Target, a helix-turn-helix transcriptional regulator from Exiguobacterium: MVSTKNQTLIELRKSLEMNQEEFGNYLGVAKSTVSYWENGGTPSGKRIVDVSRKLGLNFGKYFFGNHVQES

Starting binder, a nanobody (VHH): QVQLQESGGGLVQAGGSLRLSCAASGRSFRAYDFGWFRQAPGKEREFVAAINGLSGSTKYVDSVKGRFTISRDNSKNTVYLEMNSLKPEDTAVYYCGAARGILGDPEDPSDYDYWGQGTQVTVSS

Computed backbone of the complex, before any changes:
């Protein structure tokens, strides 16, 4: 069995020097939600908007590729 | 929790330059947004500049655009305010503020969780 890990998101969390619980608090989501996303789960569009507003950046880039362009 | 300490203030002639530093102690420096505010005698505290933690995006009050630059050095856990072409109207106590998570409005001081004690900048004519 091969799980799809979101390494980009994991690296973000580690660069902030946070465990999953701290990262959840930072993003405004539960620890279990962070774990779900790091193991390949995808947030809802509303959740992406809410977190993006909190971070001041496009949070979706950690799930859908870093080069997604809006046209 | 983070503790903030400003430095670099002083007396300077109009047209001069200063660089303020805001040293942050604690972990997860990159997770914080930072802002510079100032308060002159007899005036309300005024937003000067902010820098987003993850994106590095900056915002300035119009009166300092082109003269002041906010920056951060993640290796030194320090935020800077480079102030050029200083005017007597820039005279104030300058405060560094930090918020963990995100600022909905970087201009609103009530959104900041941590503050330094301030550093005095005096610009003589």
């Amino acid at each position: 069995m091969v799980s799809t890990k979101n390494q980009t998101l994991i690296e973000l969390r580690k660069s902030l020097e946070m465990n999953q619980e701290e990262f959840g608090n930072y993003l405004g989501v539960a620890k279990s939600t962070v774990s779900y996303w790091e193991n390949g789960g995808t947030p809802s569009g509303k959740r992406i908007v809410d977190v993006s507003r909190k971070l001041g950046l496009n949070f979706g880039k950690y799930f859908f590729g870093n080069h997604v362009q809006e046209s | 929790q983070v503790q903030l300490q400003e430095s670099g203030g002083g007396l300077v002639q109009a047209g001069g330059s200063l660089r303020l530093s805001c040293a942050a102690s604690g972990r997860s420096f990159r997770a914080y947004d930072f802002g510079w505010f100032r308060q002159a005698p007899g005036k309300e505290r005024e937003f000067v500049a902010a820098i987003n933690g993850l994106s590095g995006s900056t915002k300035y009050v119009d009166s300092v655009k082109g003269r002041f630059t906010i920056s951060r050095d993640n290796s030194k856990n320090t935020v800077y305010l480079e102030m050029n072409s200083l005017k007597p109207e820039d005279t104030a106590v300058y405060y560094c503020g930090a918020a963990r998570g995100i600022l909905g409005d970087p201009e609103d001081p009530s959104d900041y969780d941590y503050w330094g004690q301030g550093t005095q900048v005096t610009v003589s004519s």

Residues are numbered sequentially along each chain, not by an antibody scheme. The site on the target comprised helical residues L12, S15, L16, E22, N25, Y26, L27, V51, K54 and L55, and loop residues E17, M18, G28, G56 and L57. All structures and effects on binding were computed, and should be read as plausible estimates rather than measurements.

Each variant was made from, and compared with, the best design at that point, called the template. The first template was the starting nanobody, which could not be placed reliably on the target.

## Variant 1: R100I

In this model, R100I appeared to leave the binder worse at binding the target. A branched hydrocarbon replaced a long, positively charged side chain in CDR3. Neither version had a dependable binding mode, so contacts could not explain the loss.

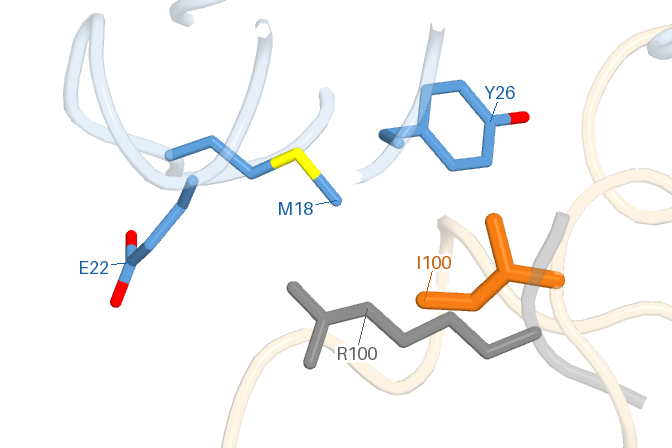
R100I near target M18, E22 and Y26, with the old side chain gray, the new one orange and target residues blue. The close-ups each come from a single predicted structure, whose polar contacts are dashed; the discussion ignores those that don't recur across predictions.

## Variant 2: I102A

Upon I102A, the complex was predicted to form about as readily. Shortening this CDR3 side chain to a methyl group left the binder's placement uncertain, and the template was retained.

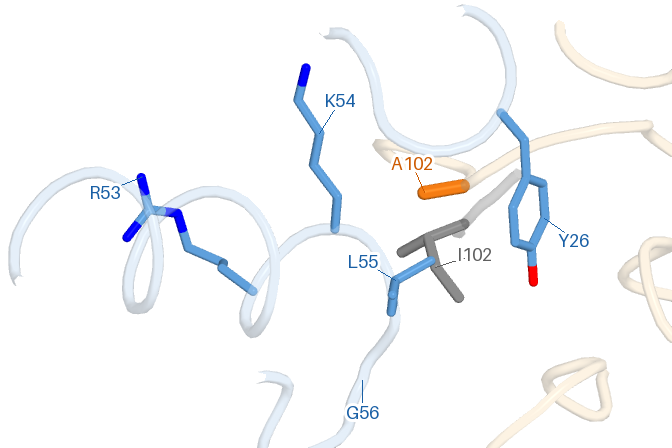
I102A near target Y26, K54 and L55.

## Variant 3: S28N and A31E

All told, the S28N/A31E variant was predicted to bind more weakly. Both CDR1 side chains grew, one gaining an amide and the other a negative charge. With the complex still ill-defined, neither could be singled out.

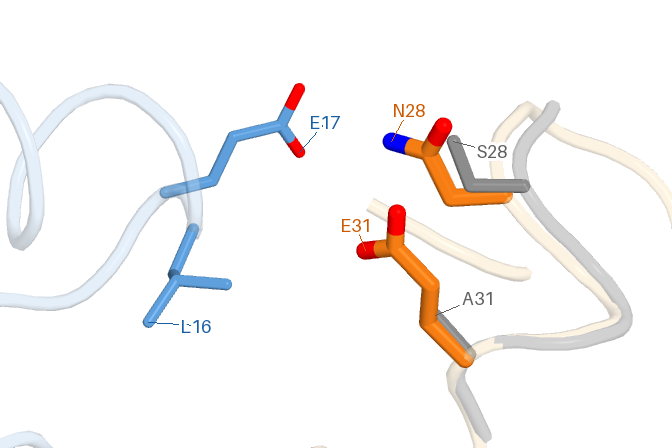
S28N and A31E near target L16 and E17, with the old binder laid onto the new pose.

## Variant 4: A31G and I102W

The computed outcome of A31G with I102W for engagement of the target was a loss. The pair removed a methyl group from CDR1 and put a bulky indole in CDR3, but gave no reliable interface to interpret.

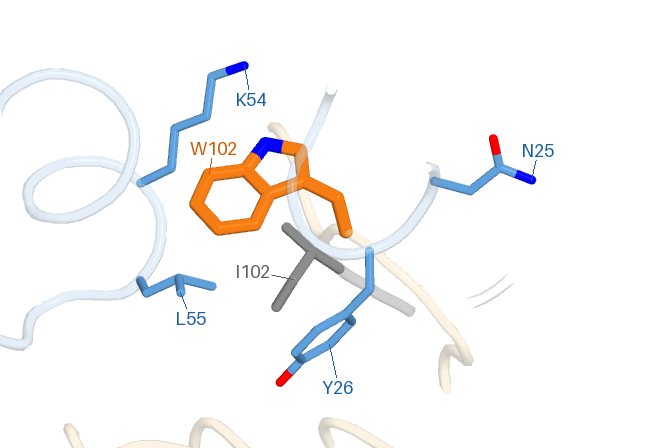
I102W near target N25, Y26, K54 and L55, with the old binder laid onto the new pose.

## Variant 5: S28T and N52T

Predicted affinity for the S28T/N52T variant went down. Threonine introduced branching close to the backbone in both CDR1 and CDR2. The binder's position remained unresolved, as did the cause.

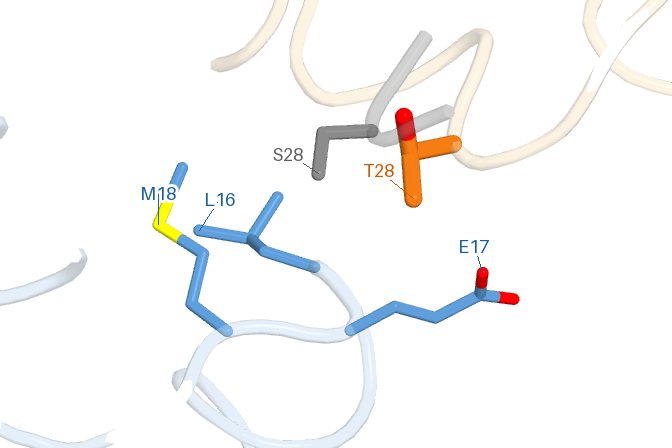
S28T near target L16, E17 and M18.

## Variant 6: S28N and A31M

S28N with A31M appeared, in this model, to leave the binder worse at binding. A flexible, nonpolar methionine at position 31 thus did not rescue S28N any more than glutamate had, and no trustworthy contacts emerged.

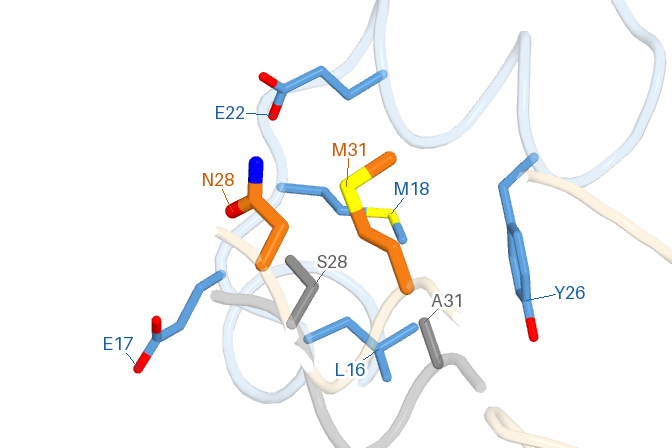
A31M and S28N near target L16, E17, M18, E22 and Y26.

## Variant 7: N52L and R100F

Upon N52L and R100F, the modelled complex formed more readily and, for the first time, took a definite arrangement. In CDR3, F100 lay against target M18 and Y26, whose sulfur-containing chain and ring are natural partners for an aromatic group. L52 in CDR2 made no consistent target contact. This suggested a role for F100, although the changes were not separated. The variant became the template.

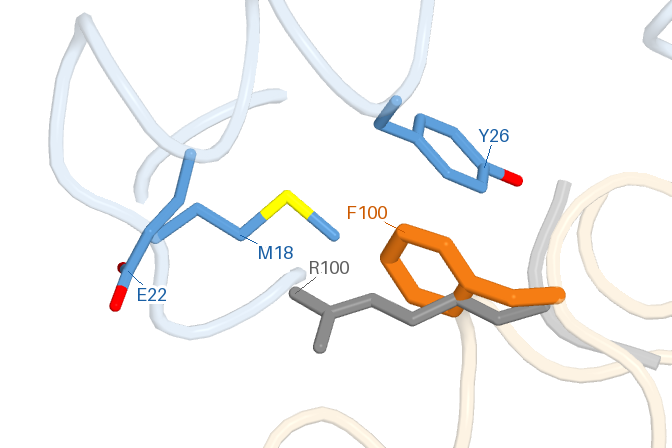
R100F near target M18, E22 and Y26.

## Variant 8: S28Q and A31T

Overall, the S28Q/A31T variant was predicted to bind far more weakly. In the template, binder S28 hydrogen-bonded to the backbone of target L16 and E17, while binder A31 rested on target Y26 and bonded to it through its own backbone. The variant lost this defined placement, perhaps because larger side chains kept CDR1 from approaching so closely.

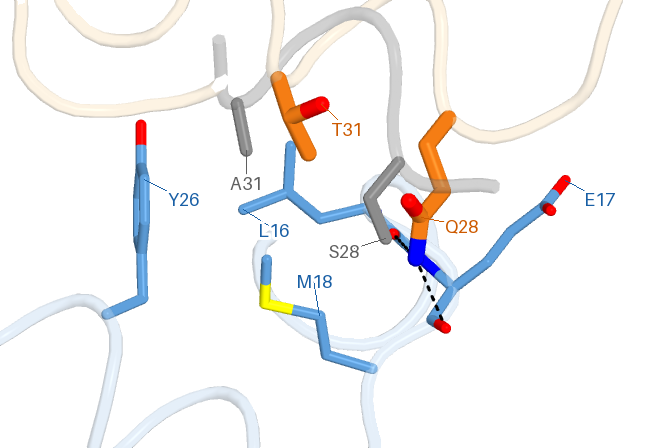
S28Q and A31T near target L16, E17, M18 and Y26.

## Variant 9: S57I

For engagement of the target, S57I made essentially no predicted difference. S57 in CDR2 had no persistent target contact, whereas I57 reached target G56. Touching a glycine presumably buried too little surface to matter, and the change was not kept.

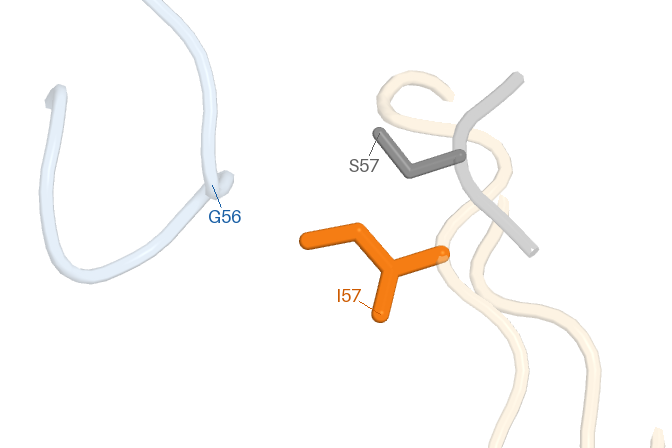
S57I beside target G56.

## Variant 10: I102T

Predicted affinity for the I102T variant stayed about the same. Both isoleucine and the smaller, more polar threonine only grazed target K54, so this CDR3 side chain probably contributed little in this template. I102 was retained.

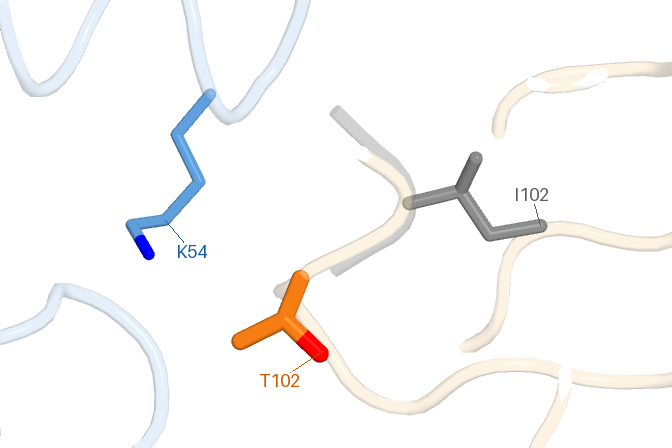
I102T beside target K54.

## Variant 11: S28G

In this model, S28G appeared to leave the binder worse at binding, and its placement became uncertain. Glycine lacks the hydroxyl with which binder S28 could bond to the backbone of target L16 and E17, and it may also have loosened CDR1. Together with the paired changes that enlarged it, this suggested that position 28 needed a small hydrogen-bonding group.

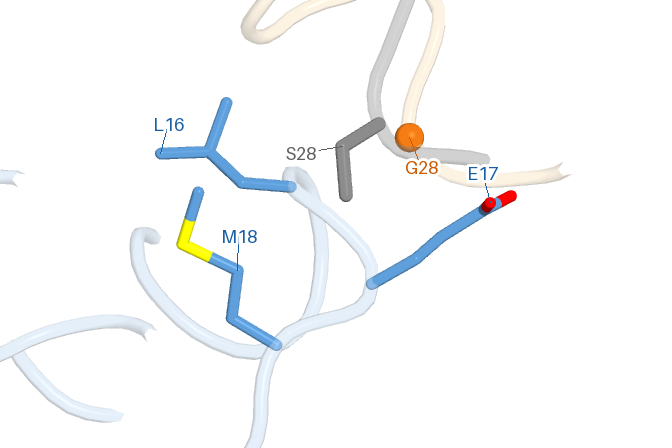
S28G near target L16, E17 and M18.

## Variant 12: R27L and F100R

Upon R27L and F100R, the complex was computed to form far less readily. R27 in CDR1 had made a salt bridge with target E22 and a hydrogen bond to the backbone of target E17, neither of which a leucine side chain can supply. F100R also removed the ring from target M18 and Y26. The binder no longer settled in one position, and either change could have been responsible.

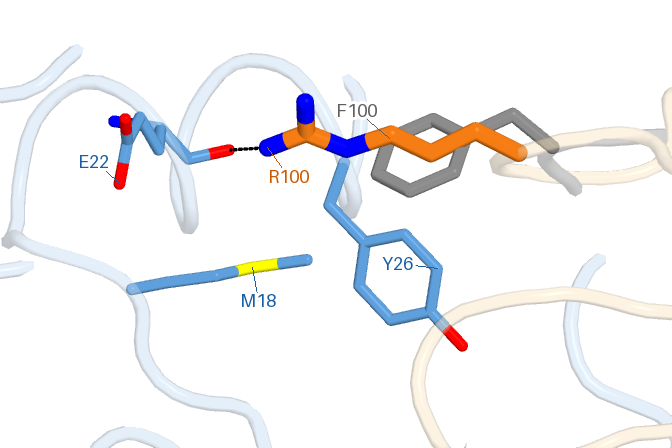
F100R near target M18, E22 and Y26.

## Variant 13: A99L

All told, the A99L variant was predicted to bind far more strongly. Neither side chain at this CDR3 position made lasting contact with the target, but new contacts appeared elsewhere. Binder S55 in CDR2 hydrogen-bonded to the backbone of target L55 and lay against target G56, and binder I102 gained a backbone-to-backbone hydrogen bond with target Y26. Leucine may have filled space within the nanobody and so repositioned its loops. A99L was carried forward.

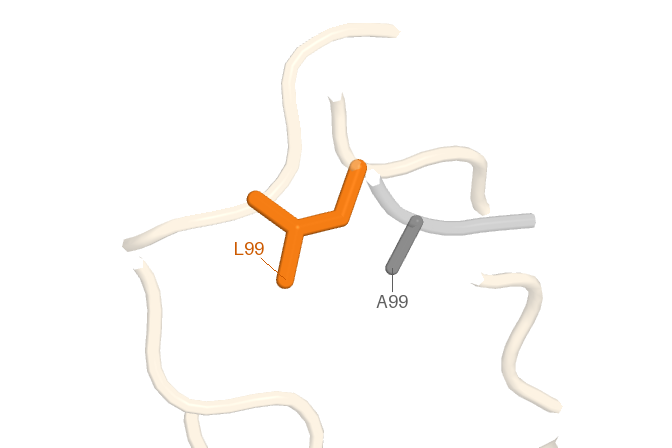
A99L, with no target residue close enough to be drawn.

## Variant 14: S28N and I102L

The modelled outcome of S28N with I102L was a large loss of engagement, leaving no dependable binding mode. Binder I102 had by now nestled among target Y26, L27, V51, K54 and L55, a largely nonpolar patch that leucine's different branching might have fitted poorly. However, S28N also replaced the serine bonded to the backbone of target L16 and E17, and every earlier variant altering S28 had fared worse.

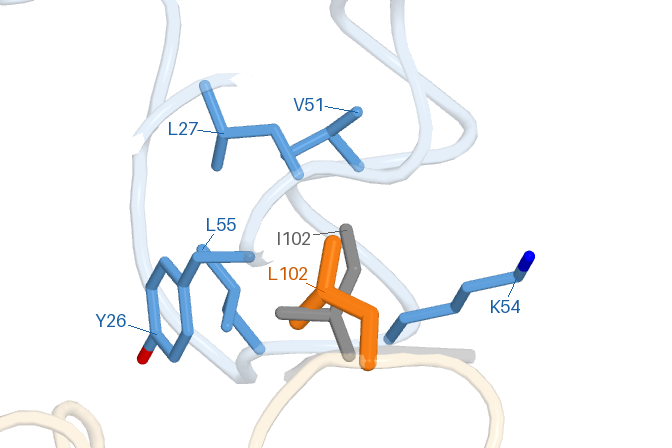
I102L near target Y26, L27, V51, K54 and L55.

## Variant 15: D33T

Predicted affinity for the D33T variant went up. Neither aspartate nor threonine at this CDR1 position touched the target consistently, so contacts did not explain the gain. Removing a negative charge beside the binding loops may have helped indirectly. This variant became the template.

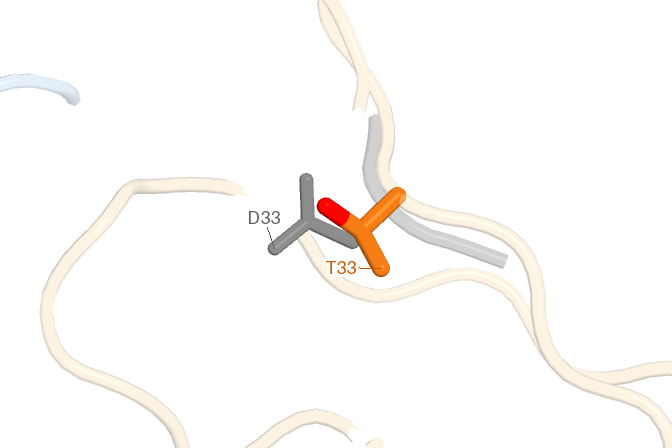
D33T, with no target residue near enough to be shown.

## Variant 16: A31I and F100M

In this model, A31I with F100M appeared to leave the binder far worse at binding. Binder A31 had fitted against target L16 and Y26, and binder F100 against target M18, N25 and Y26. Both replacements were nonpolar, yet the defined interface was lost. Isoleucine may have crowded the first spot, or methionine may have lacked the flat face suited to the second.

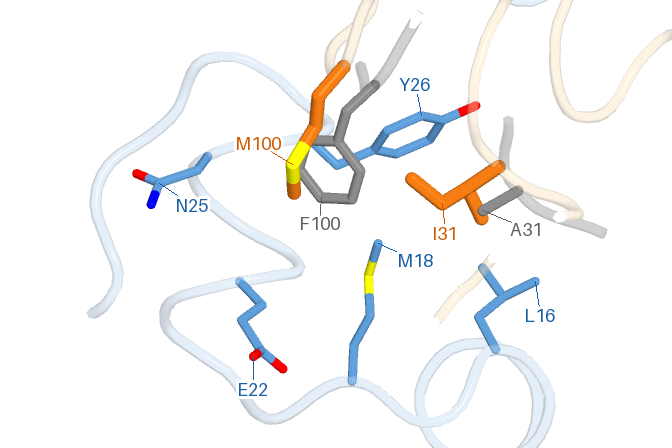
A31I and F100M near target L16, M18, E22, N25 and Y26.

## Final design and requirements of the site

The best design was variant 15, carrying D33T, N52L, A99L and R100F: QVQLQESGGGLVQAGGSLRLSCAASGRSFRAYTFGWFRQAPGKEREFVAAILGLSGSTKYVDSVKGRFTISRDNSKNTVYLEMNSLKPEDTAVYYCGALFGILGDPEDPSDYDYWGQGTQVTVSS

It was predicted to bind far better than the starting nanobody, through a confidently modelled interface.

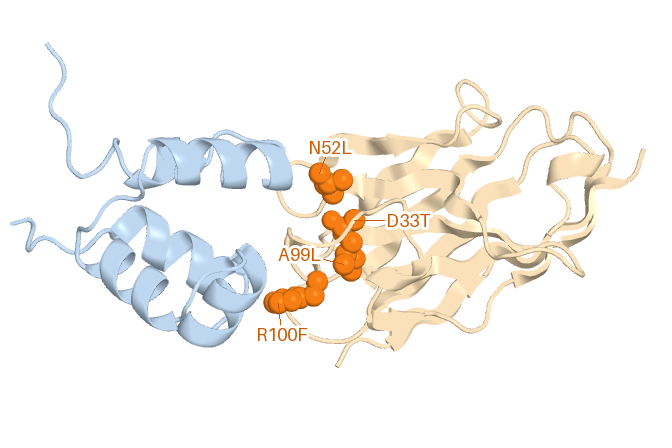
The final complex, with the target pale blue, the binder pale orange and side chains differing from the start as orange spheres.

The predictions favored a binder that surrounded target Y26 with closely fitting nonpolar groups: a small alanine at position 31, an aromatic ring at 100 that also covered target M18 and N25, and isoleucine at 102 reaching toward target L27, V51, K54 and L55. Binder L54 and L103 added contacts with target L16 and G28, respectively.

The favored polar anchors were a positive side chain at binder position 27 for target E22, and serines at 28 and 55 for the backbone of target L16 and L55. Binder R30 also hydrogen-bonded to target S15. Behind the interface, the predictions favored leucine at 99 and threonine over aspartate at 33.

They argued against replacing S28, enlarging A31 or giving up R27 or the ring of F100, although among these only S28 was changed on its own.